An aspartate on a helix of the Rhodovibrio FabA-like domain-containing protein sat at the heart of this binding site, met by an arginine, a histidine and a tyrosine from the starting nanobody. All the structures here were computed, so every effect on binding should be read as a prediction and not as a measurement.

The target sequence: MSEPALTTQLRVDPDDPCLTGHFPDRPVVPAAAILDRLAAWLETATAVEVTGVDRARIKLALLPQVTWQVHAGPHDQGRIKVTCTQDDRTALNATFTVAARDQR

The starting nanobody: DVQLVESGGGVVQPGGSLRLSCVASGYSVSSLRMGWYRQAPGKEREKVAHIGYSGRTTYADSAKGRFTISRDESKNTVYLQMNSLRPEDTAAYYCRANNIFLNRVYWGQGTLVTVSS

Predicted complex (target, then binder):
């Protein structure tokens, strides 16, 4: 399914299990949890399987209850670029490698 | 390197249940994006369920309300509990692990599920 724009929001509740051990005094969402949530969203919103991350640049820490706006670009030769913003500031740029539905 | 071994497939009547197991070695299941996929004869492989690093789960529409993915870190195993099975669930079921930082995907050999009266 194609859509005119592919967007969503990302927010992590303060009691989310991904925060366990990430840092008792100052919870920060781990990079792996951010990327997993973005990858799962892409797989739900499109007919692709995410296979990896070519490039990720995280410019802001994601704190609990902070909302990022998420925008995914088009599928381009096995890649999809995702940008996250916080109050119009770039928070994350990532390029996911993807495959169409597998044939095995 | 990661190896995945599925088990628990079999033949079951419509309305029945099965639990699939995927035992991983080489890496902790909590450090991988884990999922179950299936492929019926003549069809493309499709995602059924996903469990992420933090334990967050997602499901294909065809599986919601009937299937549950879970993991047991102490046994390094991911499960798919399948209830209210239908003939259209007949397929080979595959465990998939993904380390997105290494750009690596691993597949098990598959376990066959047949739903027929």
């Amino acid at each position: 399914m194609s859509e005119p724009a592919l967007t969503t929001q990302l927010r992590v509740d303060p009691d989310d299990p991904c925060l366990t051990g990430h840092f008792p005094d100052r919870p920060v969402v781990p990079a792996a949890a951010i990327l997993d949530r973005l990858a799962a969203w892409l797989e739900t919103a499109t007919a692709v399987e995410v296979t990896g991350v070519d490039r990720a640049r995280i410019k802001l820490a994601l704190l609990p209850q902070v909302t990022w706006q998420v925008h995914a670009g088009p599928h381009d030769q096995g890649r999809i670029k995702v940008t996250c913003t916080q109050d119009d500031r770039t928070a994350l740029n990532a390029t996911f490698t993807v495959a169409a539905r597998d044939q095995r | 390197d990661v190896q995945l071994v599925e088990s628990g497939g079999g033949v079951v009547q419509p309305g029945g249940s099965l639990r699939l197991s995927c035992v991983a070695s080489g890496y902790s299941v909590s450090s991988l994006r884990m999922g179950w996929y299936r492929q019926a004869p003549g069809k493309e492989r499709e995602k059924v369920a996903h469990i992420g690093y933090s334990g967050r789960t997602t499901y294909a529409d065809s599986a919601k309300g009937r299937f549950t993915i879970s993991r047991d870190e102490s046994k390094n195993t991911v499960y798919l509990q399948m209830n209210s099975l239908r003939p259209e669930d007949t397929a080979a079921y595959y465990c998939r692990a993904n380390n997105i930082f290494l750009n690596r995907v691993y597949w098990g050999q598959g376990t066959l599920v047949t739903v027929s009266s």

That aspartate was D36, with residues numbered sequentially along each chain and not by an antibody scheme. The nanobody's CDR1 and CDR2 loops faced its helix, while CDR3 ran beside a target strand containing T51, G52 and V53. Each round altered the best design so far, called the parent sequence.

## Round 1: N99H

Replacing an asparagine in CDR3 with histidine, N99H, was predicted to diminish binding sharply. The binder's N99 had only grazed target T51, yet the variant could not be placed reliably on the target. So faint a contact did not explain the loss, though the asparagine may have helped shape the loop.

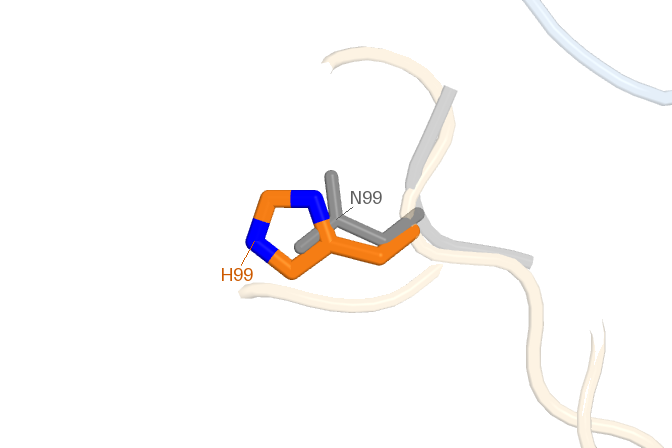
The N99H change, with the old side chain in gray and the new one in orange; target residues, blue in close-ups, are too distant to appear here. Here and below, any dashes link polar atoms that lie close in one sampled model; the text follows the consensus of the predictions, so the two can differ.

## Round 2: Y53F and R96S

The pairing of Y53F in CDR2 with R96S in CDR3 ranked far lower than the parent sequence. The tyrosine had rested against target A32 and D36, and the arginine had hydrogen-bonded to the backbone of target V50. No dependable complex emerged for the variant. Serine was probably too short to reach that backbone, but the tyrosine lost its hydroxyl at the same time, so neither change could be blamed alone.

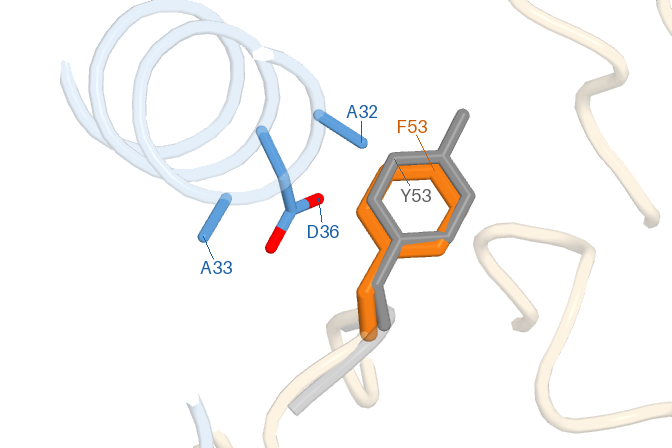
Y53F near target A32, A33 and D36, with the variant overlaid on the parent's pose.

## Round 3: S54G

S54G, which removed a small side chain from CDR2, was predicted to boost binding and was carried forward. The serine had leaned on target C18, whereas the glycine only brushed P17 and C18. Next door, the binder's Y53 gained contact with target A33. Glycine takes up little room and allows unusual backbone angles, which may have let the loop settle more comfortably against the helix.

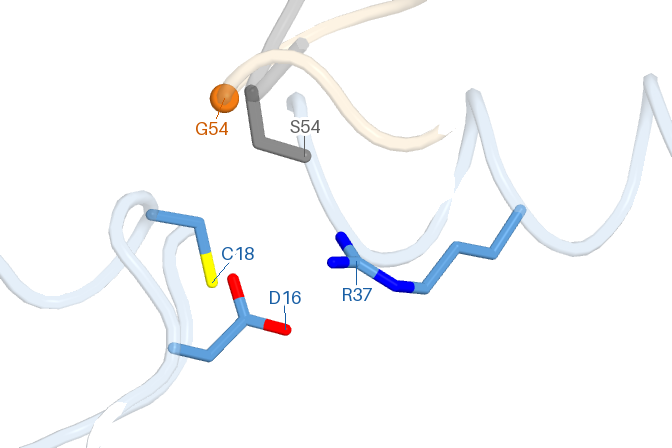
S54G alongside target D16, C18 and R37.

## Round 4: N103Y

With N103Y in CDR3, the design ranked much lower. The asparagine had lain against target G52 and formed a hydrogen bond to the backbone of V53, while the tyrosine version found no convincing fit. Lying against a glycine brings a side chain close to the target's main chain, and there may have been too little space for an aromatic ring.

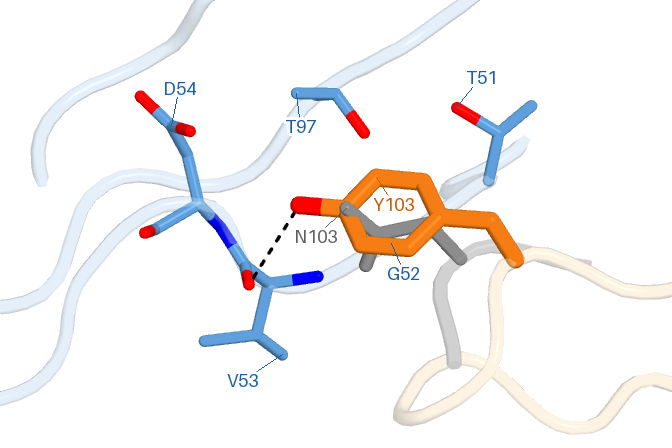
N103Y with target T51, G52, V53, D54 and T97.

## Round 5: G52N and Y53F

Two neighboring CDR2 changes, G52N and Y53F, were together predicted to diminish binding greatly. The binder's G52 had just reached target D36. Its Y53 had nestled among target P30, A32, A33 and D36, with a hydrogen bond from its own backbone to D36.

The variant's position on the target was left uncertain. Adding a side chain at the glycine could have crowded the aspartate, although Y53F, again tested with a partner, could also have been responsible.

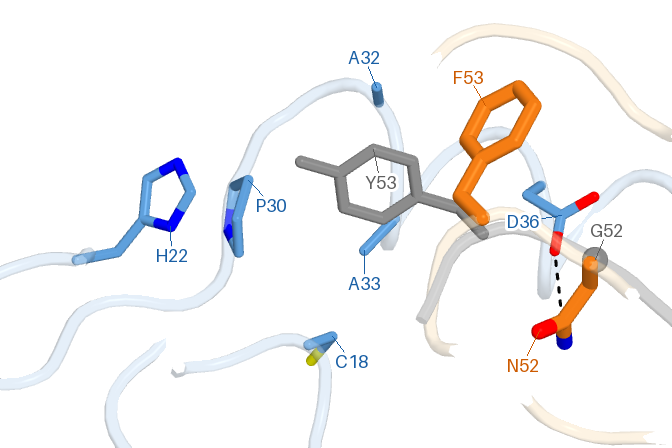
G52N and Y53F among target C18, H22, P30, A32, A33 and D36.

## Round 6: R56E and I100H

R56E in CDR2 came with I100H in CDR3, and the combination ranked far lower. The binder's R56 had pressed against target R37, positive charge beside positive charge, so glutamate looked chemically reasonable. Its I100 had touched target G52, V53 and F96 and shared a backbone hydrogen bond with V53.

No trustworthy arrangement was found for the variant. A polar histidine may have suited that greasy patch poorly, but its effect could not be separated from the charge reversal.

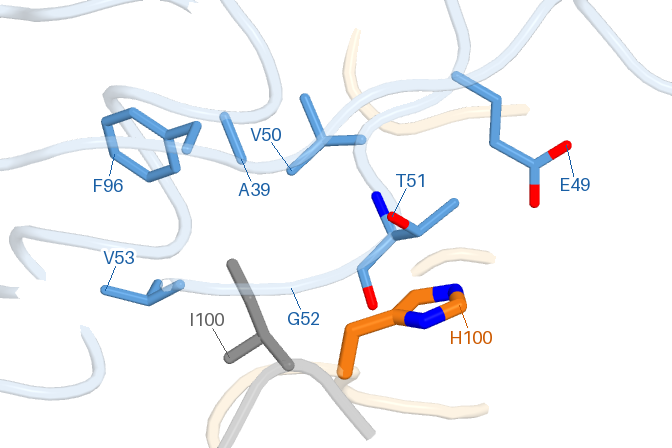
I100H amid target residues including V50, G52, V53 and F96.

## Round 7: N103L

Leucine at CDR3 position 103, N103L, was predicted to diminish binding severely. The asparagine's contact with target G52 and hydrogen bond to the V53 backbone gave way to a complex too uncertain to interpret. Leucine and tyrosine are both bulkier and more hydrophobic than asparagine, and either property might have been unwelcome beside this strand.

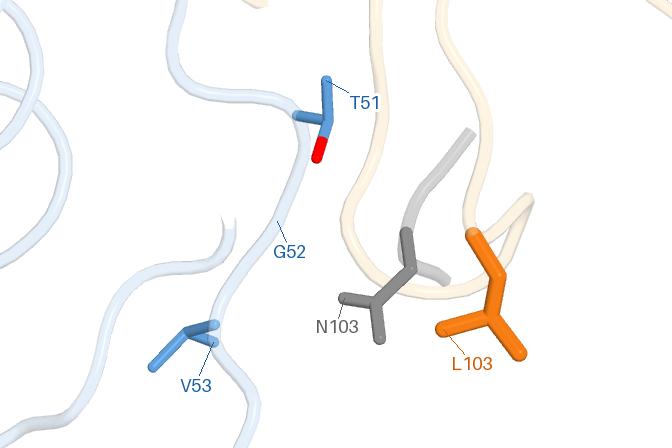
N103L superimposed on the parent's pose, beside target T51, G52 and V53.

## Round 8: Y53L and R56Y

A variant carrying Y53L and R56Y, both in CDR2, ranked higher and became the parent sequence. The leucine kept contact with target A32 and D36, though in this model it gave up P30, A33 and the backbone hydrogen bond to D36. The new tyrosine still lay along target R37 and also reached A40.

An uncharged ring can cover an arginine without repelling it, and a compact leucine might sit more easily against the helix. The gain belonged to the pair, since this round isolated neither.

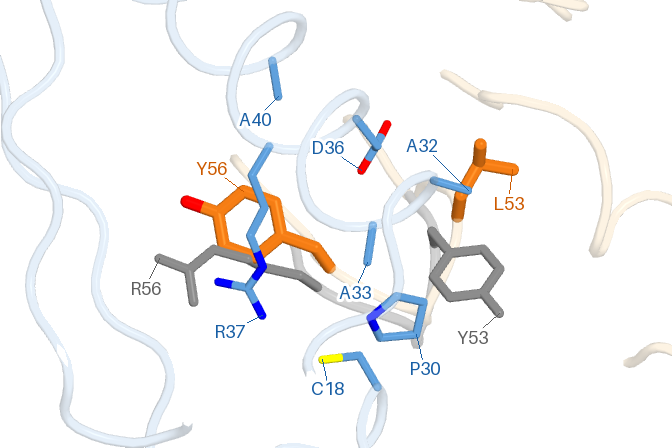
Y53L and R56Y with target residues including A32, D36, R37 and A40.

## Round 9: N98L

The CDR3 change N98L sent the design far lower in the ranking. The asparagine had touched target T51 and hydrogen-bonded to its backbone, and with leucine there was no reliable docking. Leucine has a similar branched shape but no polar group on its side chain, which suggested that the amide's hydrogen bond mattered here.

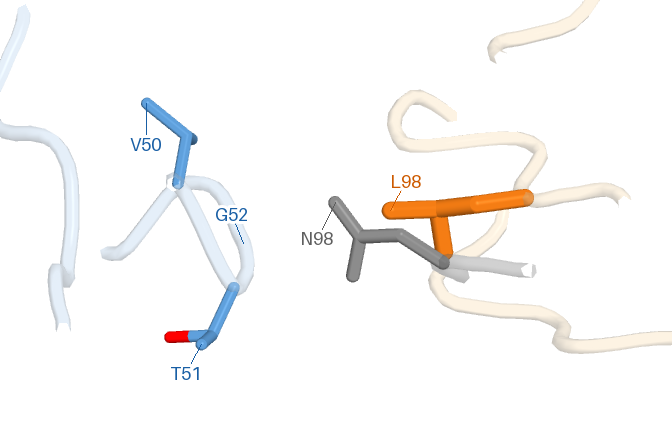
N98L next to target V50, T51 and G52.

## Round 10: I100L

Predicted binding was essentially unchanged by I100L in CDR3, and the parent sequence kept its isoleucine. Leucine preserved the contacts with target G52, V53 and F96, along with the backbone hydrogen bond to V53, while trading V50 for L35. This hydrophobic patch appeared to accept either branching pattern.

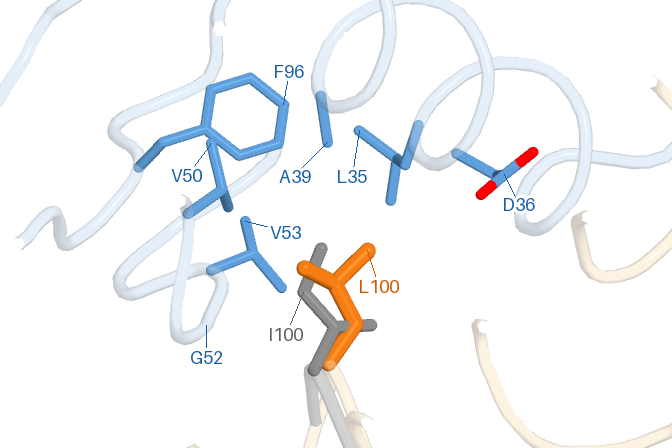
I100L surrounded by target residues including L35, V50, V53 and F96.

## Round 11: R33Y and Y56N

Combining R33Y in CDR1 with Y56N in CDR2 was predicted to diminish binding by a wide margin. The binder's R33 had formed salt bridges with target D36 and E43, and its Y56 had covered target R37 and A40. The variant had no well-defined placement. Tyrosine cannot supply the positive charge for those bridges, a plausible cause, though shrinking the side chain at position 56 may have contributed.

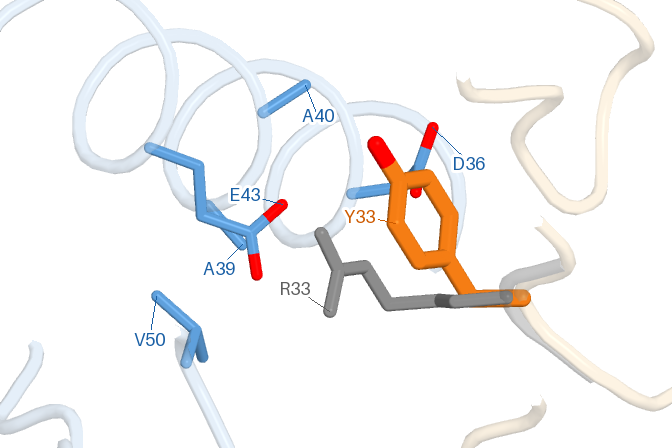
R33Y laid over the parent's pose, with target D36, A39, A40, E43 and V50.

## Round 12: N103G

N103G in CDR3 ranked about level with the parent sequence and was not adopted. In this parent's model, the asparagine rested on target G52 without its earlier hydrogen bond, and the glycine only skimmed target T51 and G52. Since removing the side chain cost so little, the trouble with tyrosine and leucine probably lay in what they added.

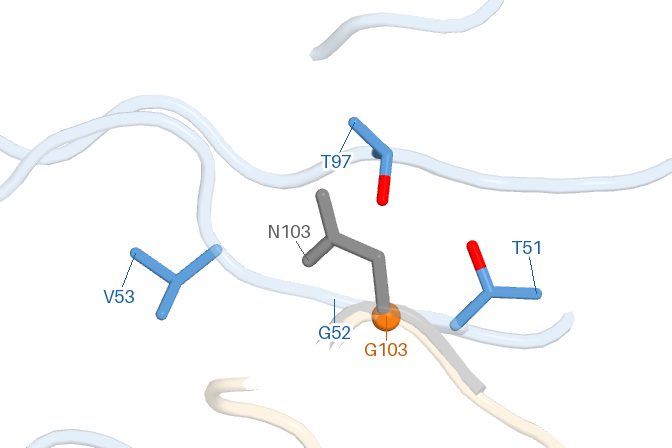
N103G facing target T51, G52, V53 and T97.

## Round 13: T58E

Next came T58E in CDR2, which was predicted to boost binding and joined the parent sequence. The threonine had scarcely reached target A40 and T44. Glutamate settled against A40 and made a hydrogen bond to T44. Its extra length probably closed the gap, with the carbon stem covering the alanine and the carboxylate meeting the threonine farther along the helix.

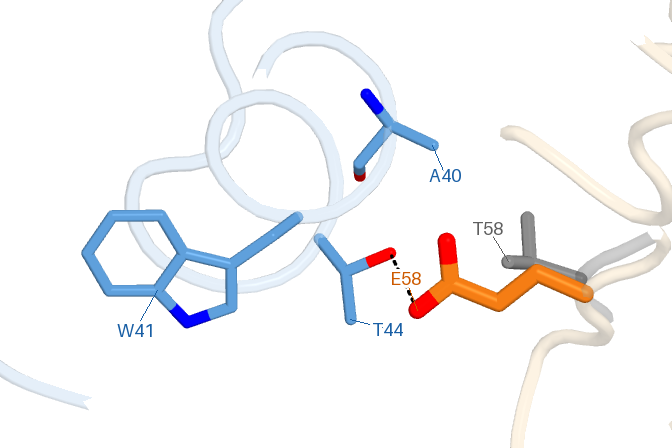
T58E beside target A40, W41 and T44.

## Round 14: N103G with E58 present

Tried again on the updated parent sequence, N103G left predicted binding about where it was, and the asparagine stayed. This time the binder's N103 did have its hydrogen bond to the target V53 backbone, as well as its contact with G52. Glycine retained only a light touch on target T51 and G52, so that bond seemed dispensable.

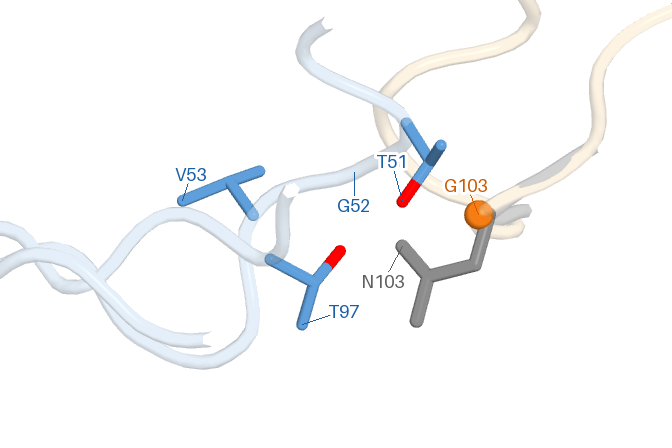
N103G shown with target T51, G52, V53 and T97.

## Round 15: L102R

L102R put a positive charge into CDR3, and the design ranked neither clearly higher nor lower. Neither leucine nor arginine made lasting contact with the target, which probably explained why such a large shift in chemistry passed unnoticed. The leucine was retained.

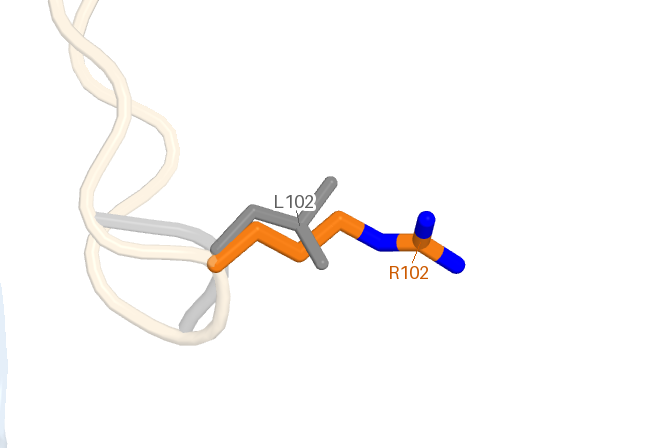
L102R, with no target residue near enough to be drawn.

## Round 16: R33K

Exchanging arginine for lysine in CDR1, R33K, was predicted to diminish binding steeply. The arginine had lain against target D36 while bridging to both D36 and E43, but the lysine variant yielded no credible complex. Positive charge alone was apparently insufficient. Arginine's longer reach and broad guanidinium group may have spanned the acids in a way that lysine's amine could not.

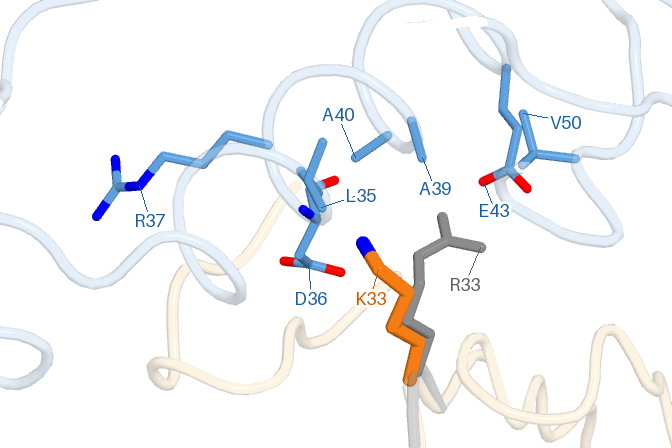
R33K placed on the parent's pose, with target residues including D36, A40 and E43.

## Round 17: Y56R

Restoring the original CDR2 arginine with Y56R gave a similar ranking, so the tyrosine remained. The arginine kept contact with target R37, bringing like charges together again, and lost A40. Elsewhere, binder N103 gained a hydrogen bond to target T51 and contact with T97. Binder R33 lost its close packing with target D36, binder R45 its salt bridge to target E49, and binder E58 its hydrogen bond to target T44.

These shifts may have offset one another. The result also hinted that Y53L mattered in round 8, although the arrival of E58 made the comparison imperfect.

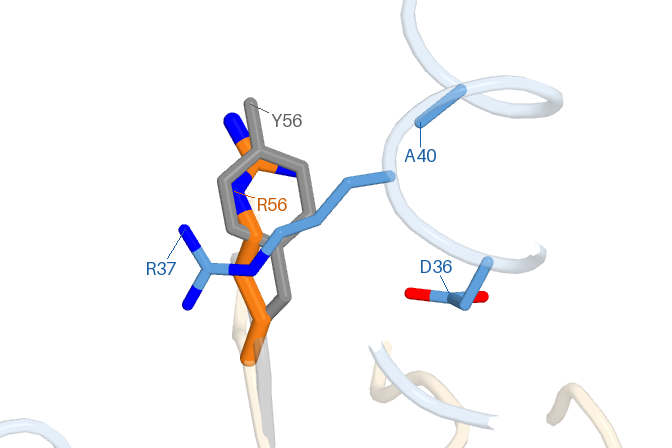
Y56R near target D36, R37 and A40.

## The final design and what the target favored

The best design came from round 13 and carried Y53L, S54G, R56Y and T58E, all in CDR2. It ranked far higher than the starting nanobody, and its interface was predicted with moderate confidence.

The final sequence: DVQLVESGGGVVQPGGSLRLSCVASGYSVSSLRMGWYRQAPGKEREKVAHIGLGGYTEYADSAKGRFTISRDESKNTVYLQMNSLRPEDTAAYYCRANNIFLNRVYWGQGTLVTVSS

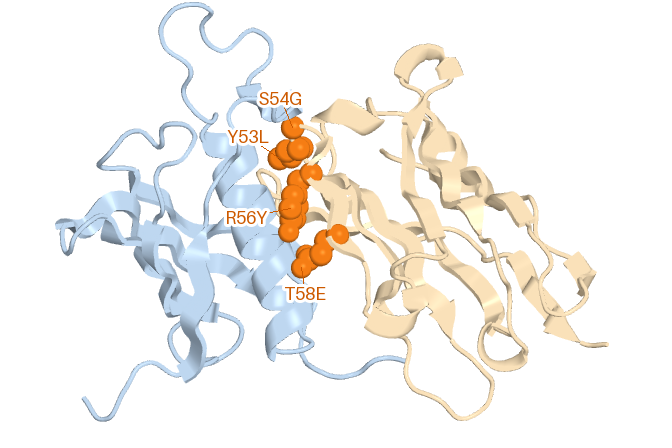
The whole final complex, with the target in pale blue, the binder in pale orange and the side chains that differ from the start as orange spheres.

On the target's helix, the predictions favored an arginine at binder position 33 spanning D36 and E43. Binder H50 also engaged target D36, and binder K47 and R96 paired with target E43, though none of these was tested alone. In CDR2, the preferred combination was leucine at 53, glycine at 54 and a glutamate at 58 long enough to reach target T44, with either tyrosine or arginine at 56.

Along the target's strand, the models favored an asparagine at binder position 98 to bond with the T51 backbone, and isoleucine or leucine at 100 to fit against target V53 and F96. Binder position 102 tolerated a charge, and 103 did best when small, as asparagine or glycine. The changes to avoid, by these predictions, were lysine at 33, leucine at 98, histidine at 99 and bulky hydrophobic side chains at 103.